Nanobody designs against an antibiotic biosynthesis monooxygenase

The starting design is a nanobody that sits against helices and strands of an antibiotic biosynthesis monooxygenase from Candidatus Aeolococcus gillhamiae. All structures and binding effects here are computed, not measured.

Target sequence: MAVAFLFEAEGADGSQYDEVMRGIGRAELDSDTPEGIISHIAGPTATGWRVVDVWESEEQAGRFYGSESFQKAASILPAMQQHSWQLHRLETYKAVRATGA

Starting nanobody: EVQLVESGGGLVQAGGSLRLSCAASGSLSKIVAMRWYRQAPGKQRELVASIWSDGYKDYVDSVKGRFTISRDNAENTLYLQMNSLKPEDTAVYYCWDVPYDDFFESYWGQGTQVTVSS

Computed backbone of the complex, before any changes:
Amino acid sequence: MAVAFLFEAEGADGSQYDEVMRGIGRAELDSDTPEGIISHIAGPTATGWRVVDVWESEEQAGRFYGSESFQKAASILPAMQQHSWQLHRLETYKAVRATGA
Amino acid sequence: EVQLVESGGGLVQAGGSLRLSCAASGSLSKIVAMRWYRQAPGKQRELVASIWSDGYKDYVDSVKGRFTISRDNAENTLYLQMNSLKPEDTAVYYCWDVPYDDFFESYWGQGTQVTVSS
């Protein structure tokens, strides 16, 4: 069952996010993706940073977020709020990716 | 909120055995993984063993074949059976749960001291 996660970190910024992404080998858009991730959306909020991930299953999400490599990389972030929910419907209409100039 | 309490440490001769326990206090939540860490004097904490929710087990090379991680699903209690103990295993041992509803929660309790004499 596909699952979505919302993470929010008050006081976090894009440089901390970029550091986490480097720590898990995802600094580039085409770098290694975790098994089972469907979508990753990240950006600033008025007071911090927000990420939404969509996974094929809870088990795959847990394998990634519970991994020691992710835990180490994410340790630089301020306190995180976490919410998740099962998806009733998932539709993707248009893929956007950065390619050459 | 889950609080973890380690027990079962002590002083033991090289070649001996100890069984560590980690009991949860408070409400239990879905657990992704349960782990044992250790910290020797002057060293960083290191991962010793993990057991995932599907029963998969993983160990650091230095303890493979000597240590066994297990859990009692009915009581959500984590164990570490430590056999053929060596002086190098001397450390404070900590347990850690990775709960599904808060991957970023971090807590290091008092731990349990294991001392292996030669």

Numbering runs sequentially along each chain, with no antibody scheme. In the binder's CDR3, F103 lies against target F5, F7, G62, Y65 and Q82, and its backbone hydrogen-bonds to target Q71 and Q82. Binder F104 meets target F7, F70, A74 and M80, while binder Y100 rests on target F5 and E58.

In CDR1 and CDR2, binder V32, R35 and W52 cover the target's helical surface around G62 and G66. Binder K30 and D54 form salt bridges with target E58 and R63, respectively. Every swap is in the binder and is judged against the baseline, the best design so far.

What does D101W do in CDR3?

Result: The design scores far below the baseline. The aspartate only grazes target Q82, and with tryptophan the binder cannot be placed reliably. The loop may lack room for so large a ring.

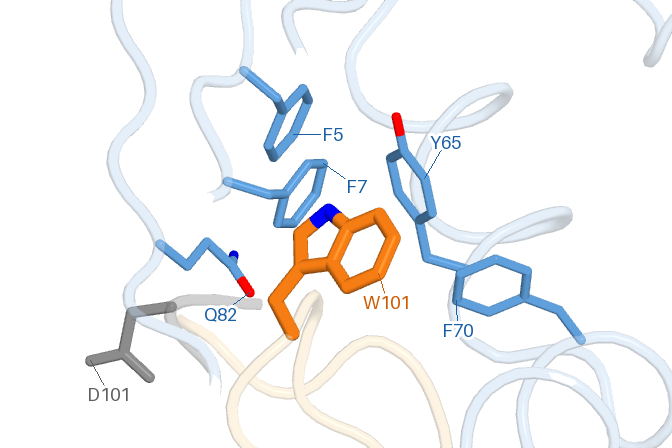
D101W overlaid on the earlier pose near target F5, F7 and Q82, with the old side chain gray, the new one orange and target residues blue. The close-ups each come from a single predicted structure, whose polar contacts are dashed; the discussion ignores those that don't recur across predictions.

How do F103Y and F104I fare together?

Result: The calculation strongly disfavors the pair. Both phenylalanines lie on a largely nonpolar patch around target F7, and the variant has no dependable binding mode. An added hydroxyl or a lost ring could spoil that fit.

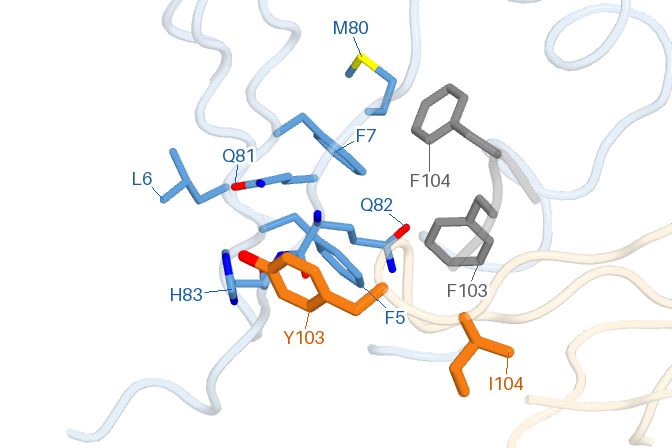
F103Y and F104I overlaid on the earlier pose near target F5, F7 and M80.

What happens with F104D?

Result: It scores far below the baseline. The ring that meets target F7, F70, A74 and M80 becomes a short acid, and no convincing complex emerges. Burying a charge among these greasy side chains is probably costly.

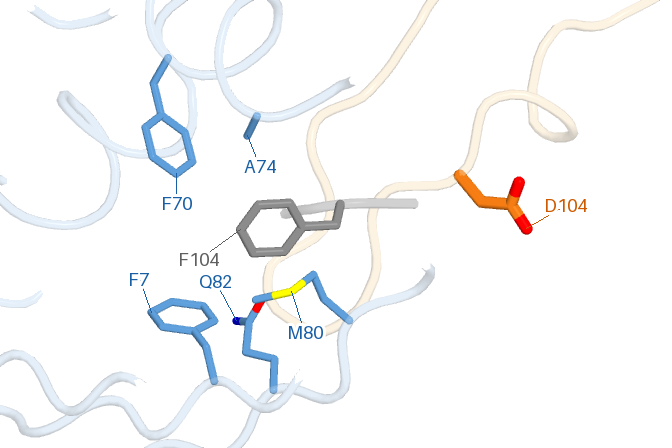
F104D overlaid on the earlier pose near target F7, F70, A74 and M80.

How does Y100E compare?

Result: This design scores above the baseline and replaces it. The backbone hydrogen bond to target Q82 survives, but the ring contacts go and the new acid sits near target E58, a like charge. Binder K30 loses its salt bridge and F103 leaves target G62, while binder R35 and V98 gain contact with target E68 and Q71, respectively. These mixed changes do not clearly explain the gain.

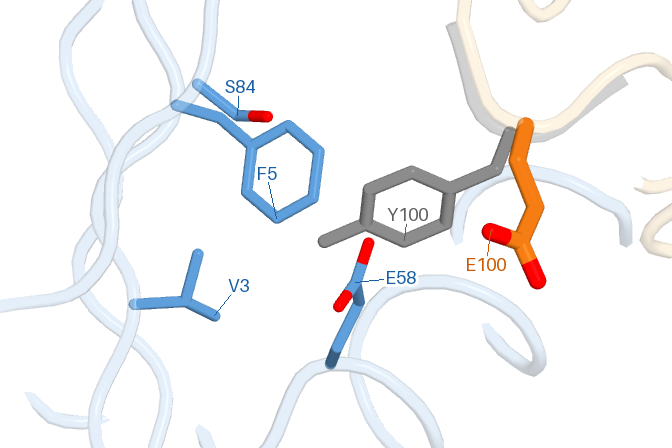
Y100E near target F5 and E58.

With E100 in place, what does F103Q do?

Result: The swap is heavily disfavored. The ring's fit against target F5, F7 and Y65 gives way to an uncertain placement. Glutamine keeps the same backbone groups, so the aromatic side chain itself appears to matter.

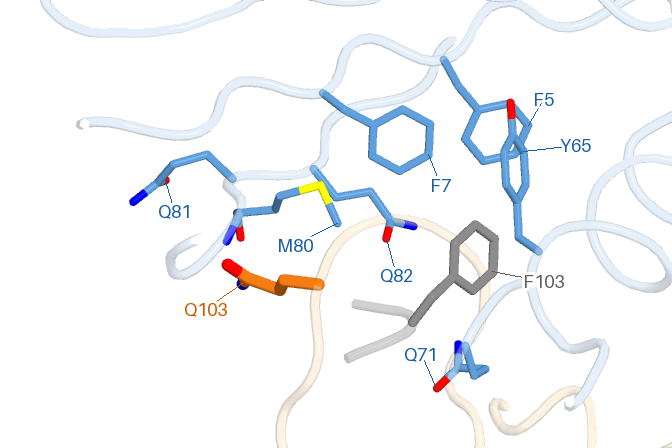
F103Q overlaid on the earlier pose near target F5, F7 and Y65.

What about R35L with F103D?

Result: This design falls far below the baseline, with no trustworthy pose. Leucine cannot make the arginine's hydrogen bond to the backbone of target G66, and aspartate brings charge to an aromatic patch. Either could be responsible.

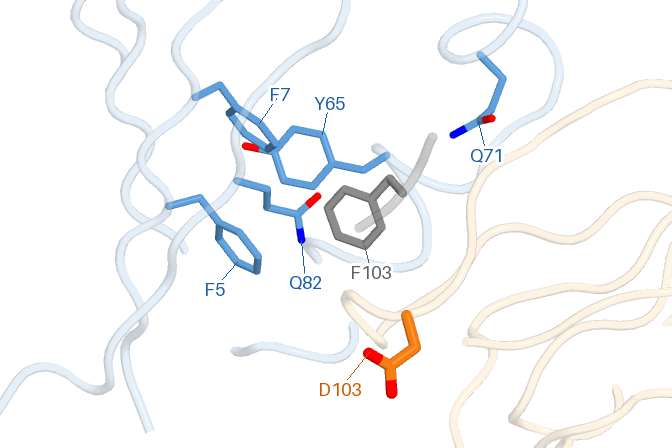
F103D overlaid on the earlier pose near target F5, F7 and Y65.

What follows from A33V in CDR1?

Result: The calculation favors it, and it becomes the baseline. Alanine has no steady contact, whereas valine reaches target G66. Glycine leaves the helix surface open, so the extra methyl groups plausibly fill a gap. Binder V98 loses its close contact with target Q71.

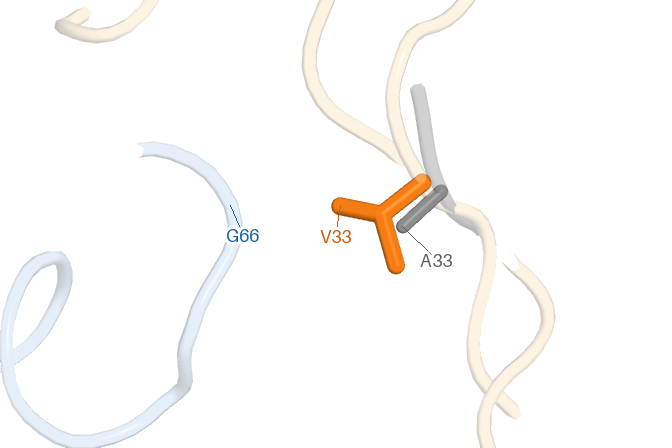
A33V beside target G66.

How do V98P and D102G fare in CDR3?

Result: Together they score far below the baseline. The valine only brushes target Q71, and the aspartate target M80 and Q82, yet the variant cannot be positioned with confidence. Proline restricts a backbone and glycine loosens it, so the loop's shape may be disturbed.

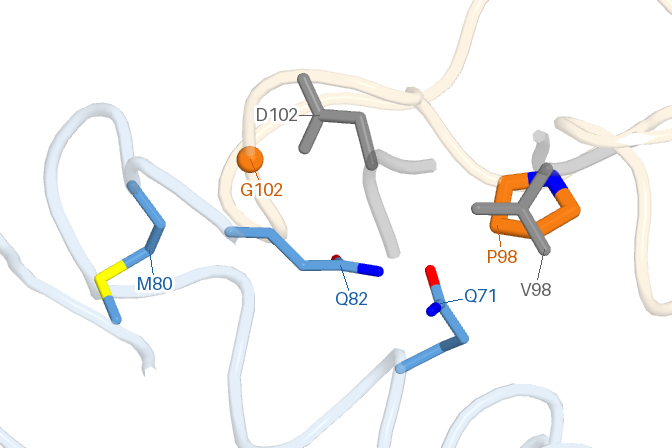
V98P and D102G overlaid on the earlier pose near target Q71, M80 and Q82.

What does V32L do in CDR1?

Result: It scores above the baseline and is carried forward. Valine touches target G62, and the longer leucine spans both G62 and G66. Better nonpolar coverage of this helix face is the likely reason.

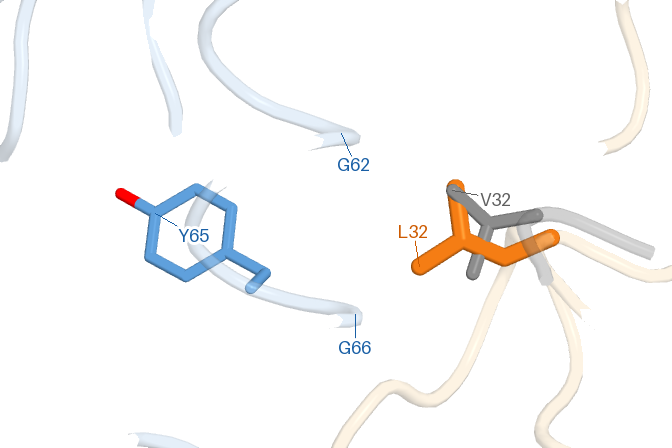
V32L beside target G62, Y65 and G66.

What if L32V is combined with D102E?

Result: The combination is strongly disfavored. Valine gives up target G66, and glutamate only skims target Q82, although binder F103 regains target G62. Undoing the leucine probably explains part of the drop, but the contacts do not account for its size.

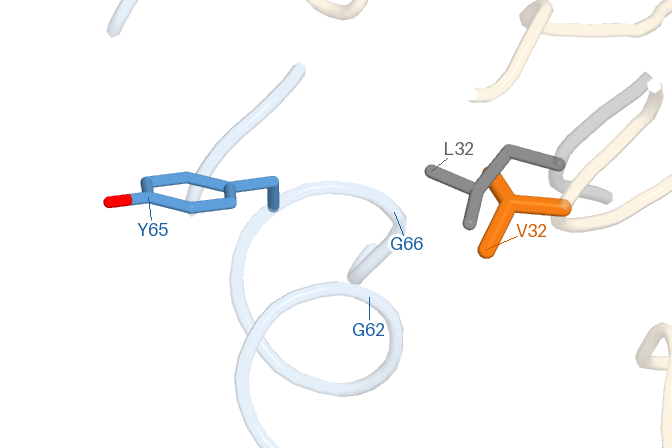
L32V beside target G62, Y65 and G66.

How does D101S compare?

Result: It scores about level with the baseline, which keeps D101. Serine, like aspartate, makes only glancing contact with target Q82. The charge seems dispensable when the side chain stays small.

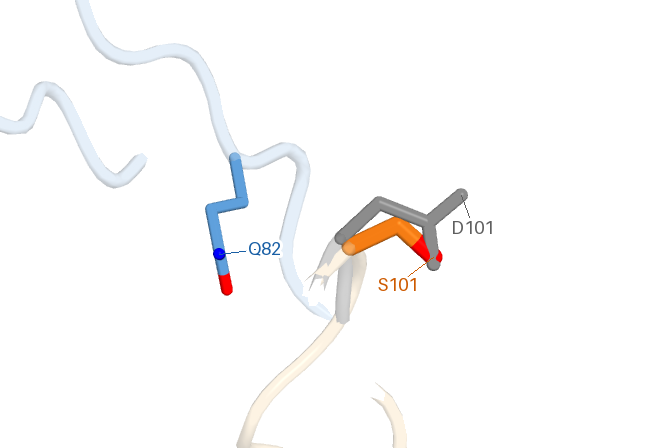
D101S near target Q82.

What happens with S106G in CDR3?

Result: The design scores below the baseline. A faint contact with target Q71 disappears, while binder Y37 gains one with target E68. Those small changes explain little, though glycine may make the loop too flexible.

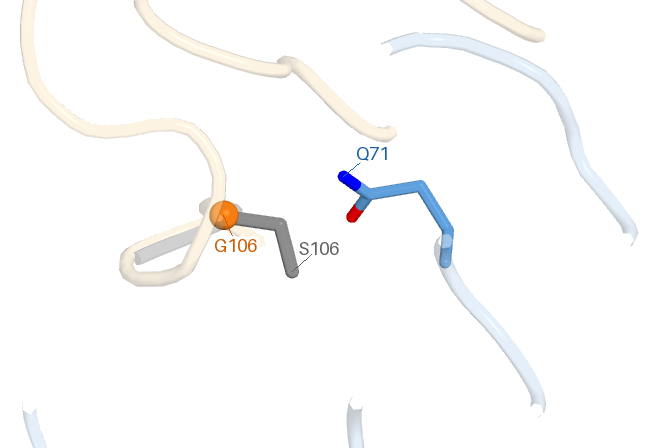
S106G near target Q71.

What about L32Y with F104Y?

Result: The calculation strongly disfavors this design and finds no reliable arrangement for it. In the baseline, leucine fits against target G62 and G66, and F104 sits in a nonpolar pocket that now includes target L77. Crowding at the helix or a buried hydroxyl could each do harm.

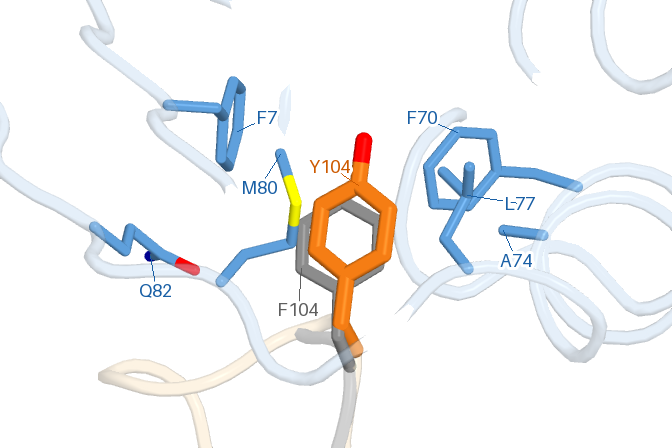
F104Y among target F7, F70, A74, L77 and M80.

How do L32T and D101Y fare?

Result: They score far below the baseline. Threonine keeps target G62 but loses G66, and tyrosine still only grazes target Q82. Bulk at binder position 101 is a suspect, given the tryptophan result, but neither swap is isolated.

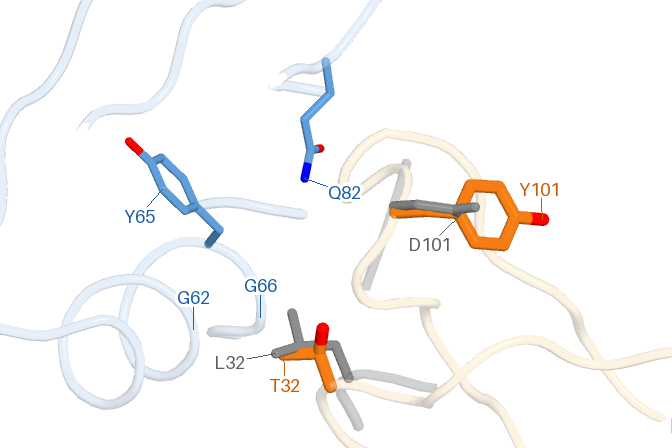
L32T and D101Y near target G62, G66 and Q82.

What does D54I do in CDR2?

Result: It is disfavored. Aspartate pairs with target R63 while lying near the like charge of target E59. Isoleucine rests against E59 and forfeits the salt bridge, which appears to be worth more than relief from that repulsion.

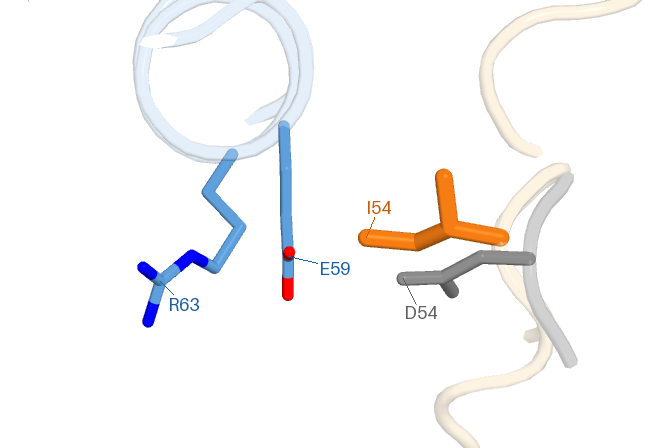
D54I beside target E59 and R63.

How does E100S compare?

Result: The calculation shows no real preference, so E100 stays. Both residues hydrogen-bond to target Q82 through the backbone. The earlier gain at this position may therefore owe more to removing tyrosine than to adding an acid.

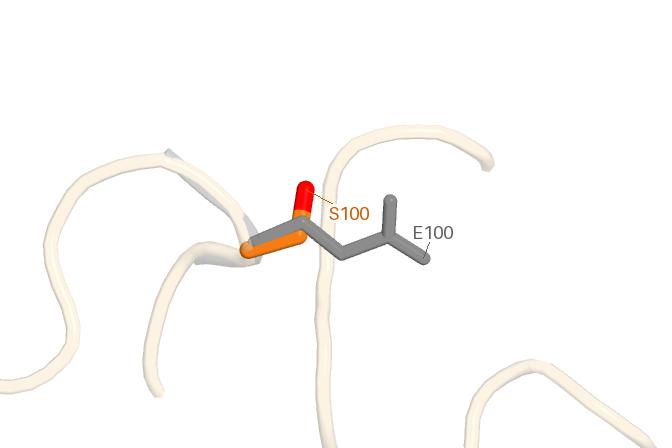
E100S, with no target residue close enough to be drawn.

What happens with F104A?

Result: The design lands far below the baseline. Phenylalanine contacts target F7, F70, A74, L77 and M80, whereas alanine reaches only M80. Being nonpolar is apparently not enough, and the side chain must also fill the pocket.

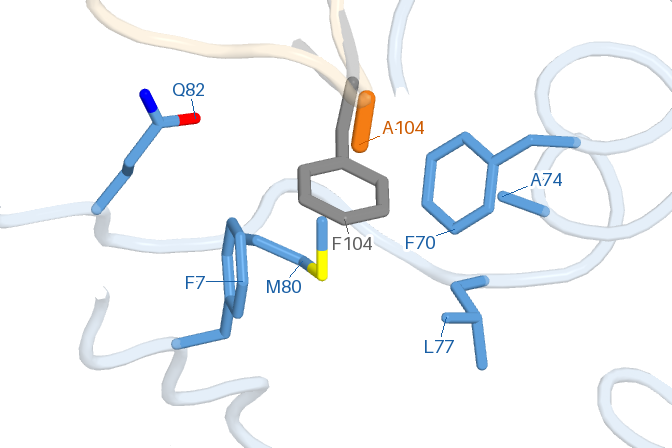
F104A among target F7, F70, A74, L77 and M80.

What do Y56L and D102N do together?

Result: The pair scores above the baseline, and both swaps are kept. In CDR2, leucine preserves tyrosine's contact with target R63. Asparagine turns a marginal contact into a hydrogen bond to the backbone of target M80, using an amide donor that aspartate lacks. That bond may help, though the swaps are not tested separately. Binder L32 loses contact with target G66.

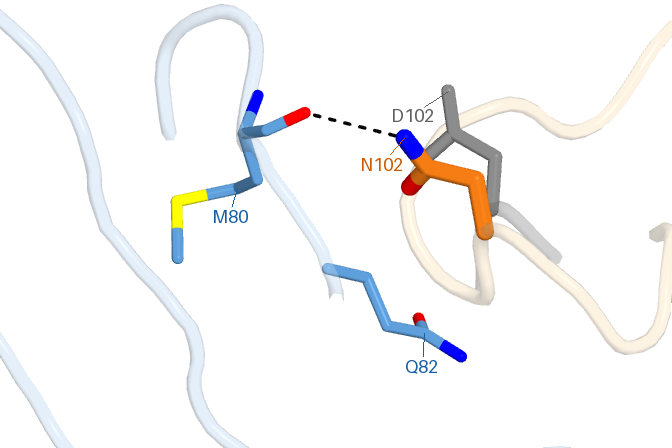
D102N beside target M80 and Q82.

How does F104D fare on this baseline?

Result: It is again heavily disfavored. Aspartate abandons the pocket and merely skims target Q82. The binder shifts, separating its V33 from target G66 and its N102 from the backbone of target M80. The phenylalanine seems to anchor contacts well beyond its own.

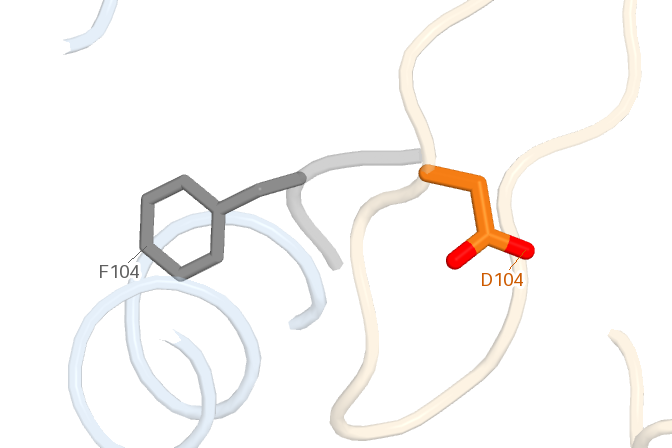
F104D, with the old binder overlaid on the new pose and no target residue close enough to be drawn.

The best design overall carries V32L, A33V, Y56L, Y100E and D102N. It scores far above the start, and its interface is predicted with confidence.

Final nanobody: EVQLVESGGGLVQAGGSLRLSCAASGSLSKILVMRWYRQAPGKQRELVASIWSDGLKDYVDSVKGRFTISRDNAENTLYLQMNSLKPEDTAVYYCWDVPEDNFFESYWGQGTQVTVSS

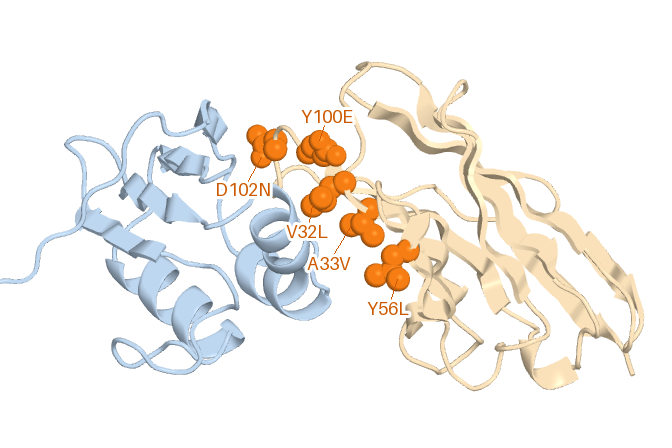
The final complex, with the target pale blue, the binder pale orange and side chains that differ from the start as orange spheres.

The predictions favor phenylalanine at binder positions 103 and 104, the first against target F5, F7 and Y65 and the second in the pocket of target F7, F70, A74, L77 and M80. Every design that changes either scores far lower. Over target G62 and G66, they favor medium nonpolar side chains, binder L32 and V33. Target R63 is best met by the acid of binder D54, with W52 and L56 alongside.

The favored design also has hydrogen bonds from binder R35 and N102 to the backbones of target G66 and M80, respectively, and from binder Y37 to target E68. Binder position 100 holds target Q82 through its backbone and accepts glutamate or serine. The predictions argue against charge or cavities in the aromatic patch, large rings at binder position 101, loss of the salt bridge to target R63, and glycine at binder position 106.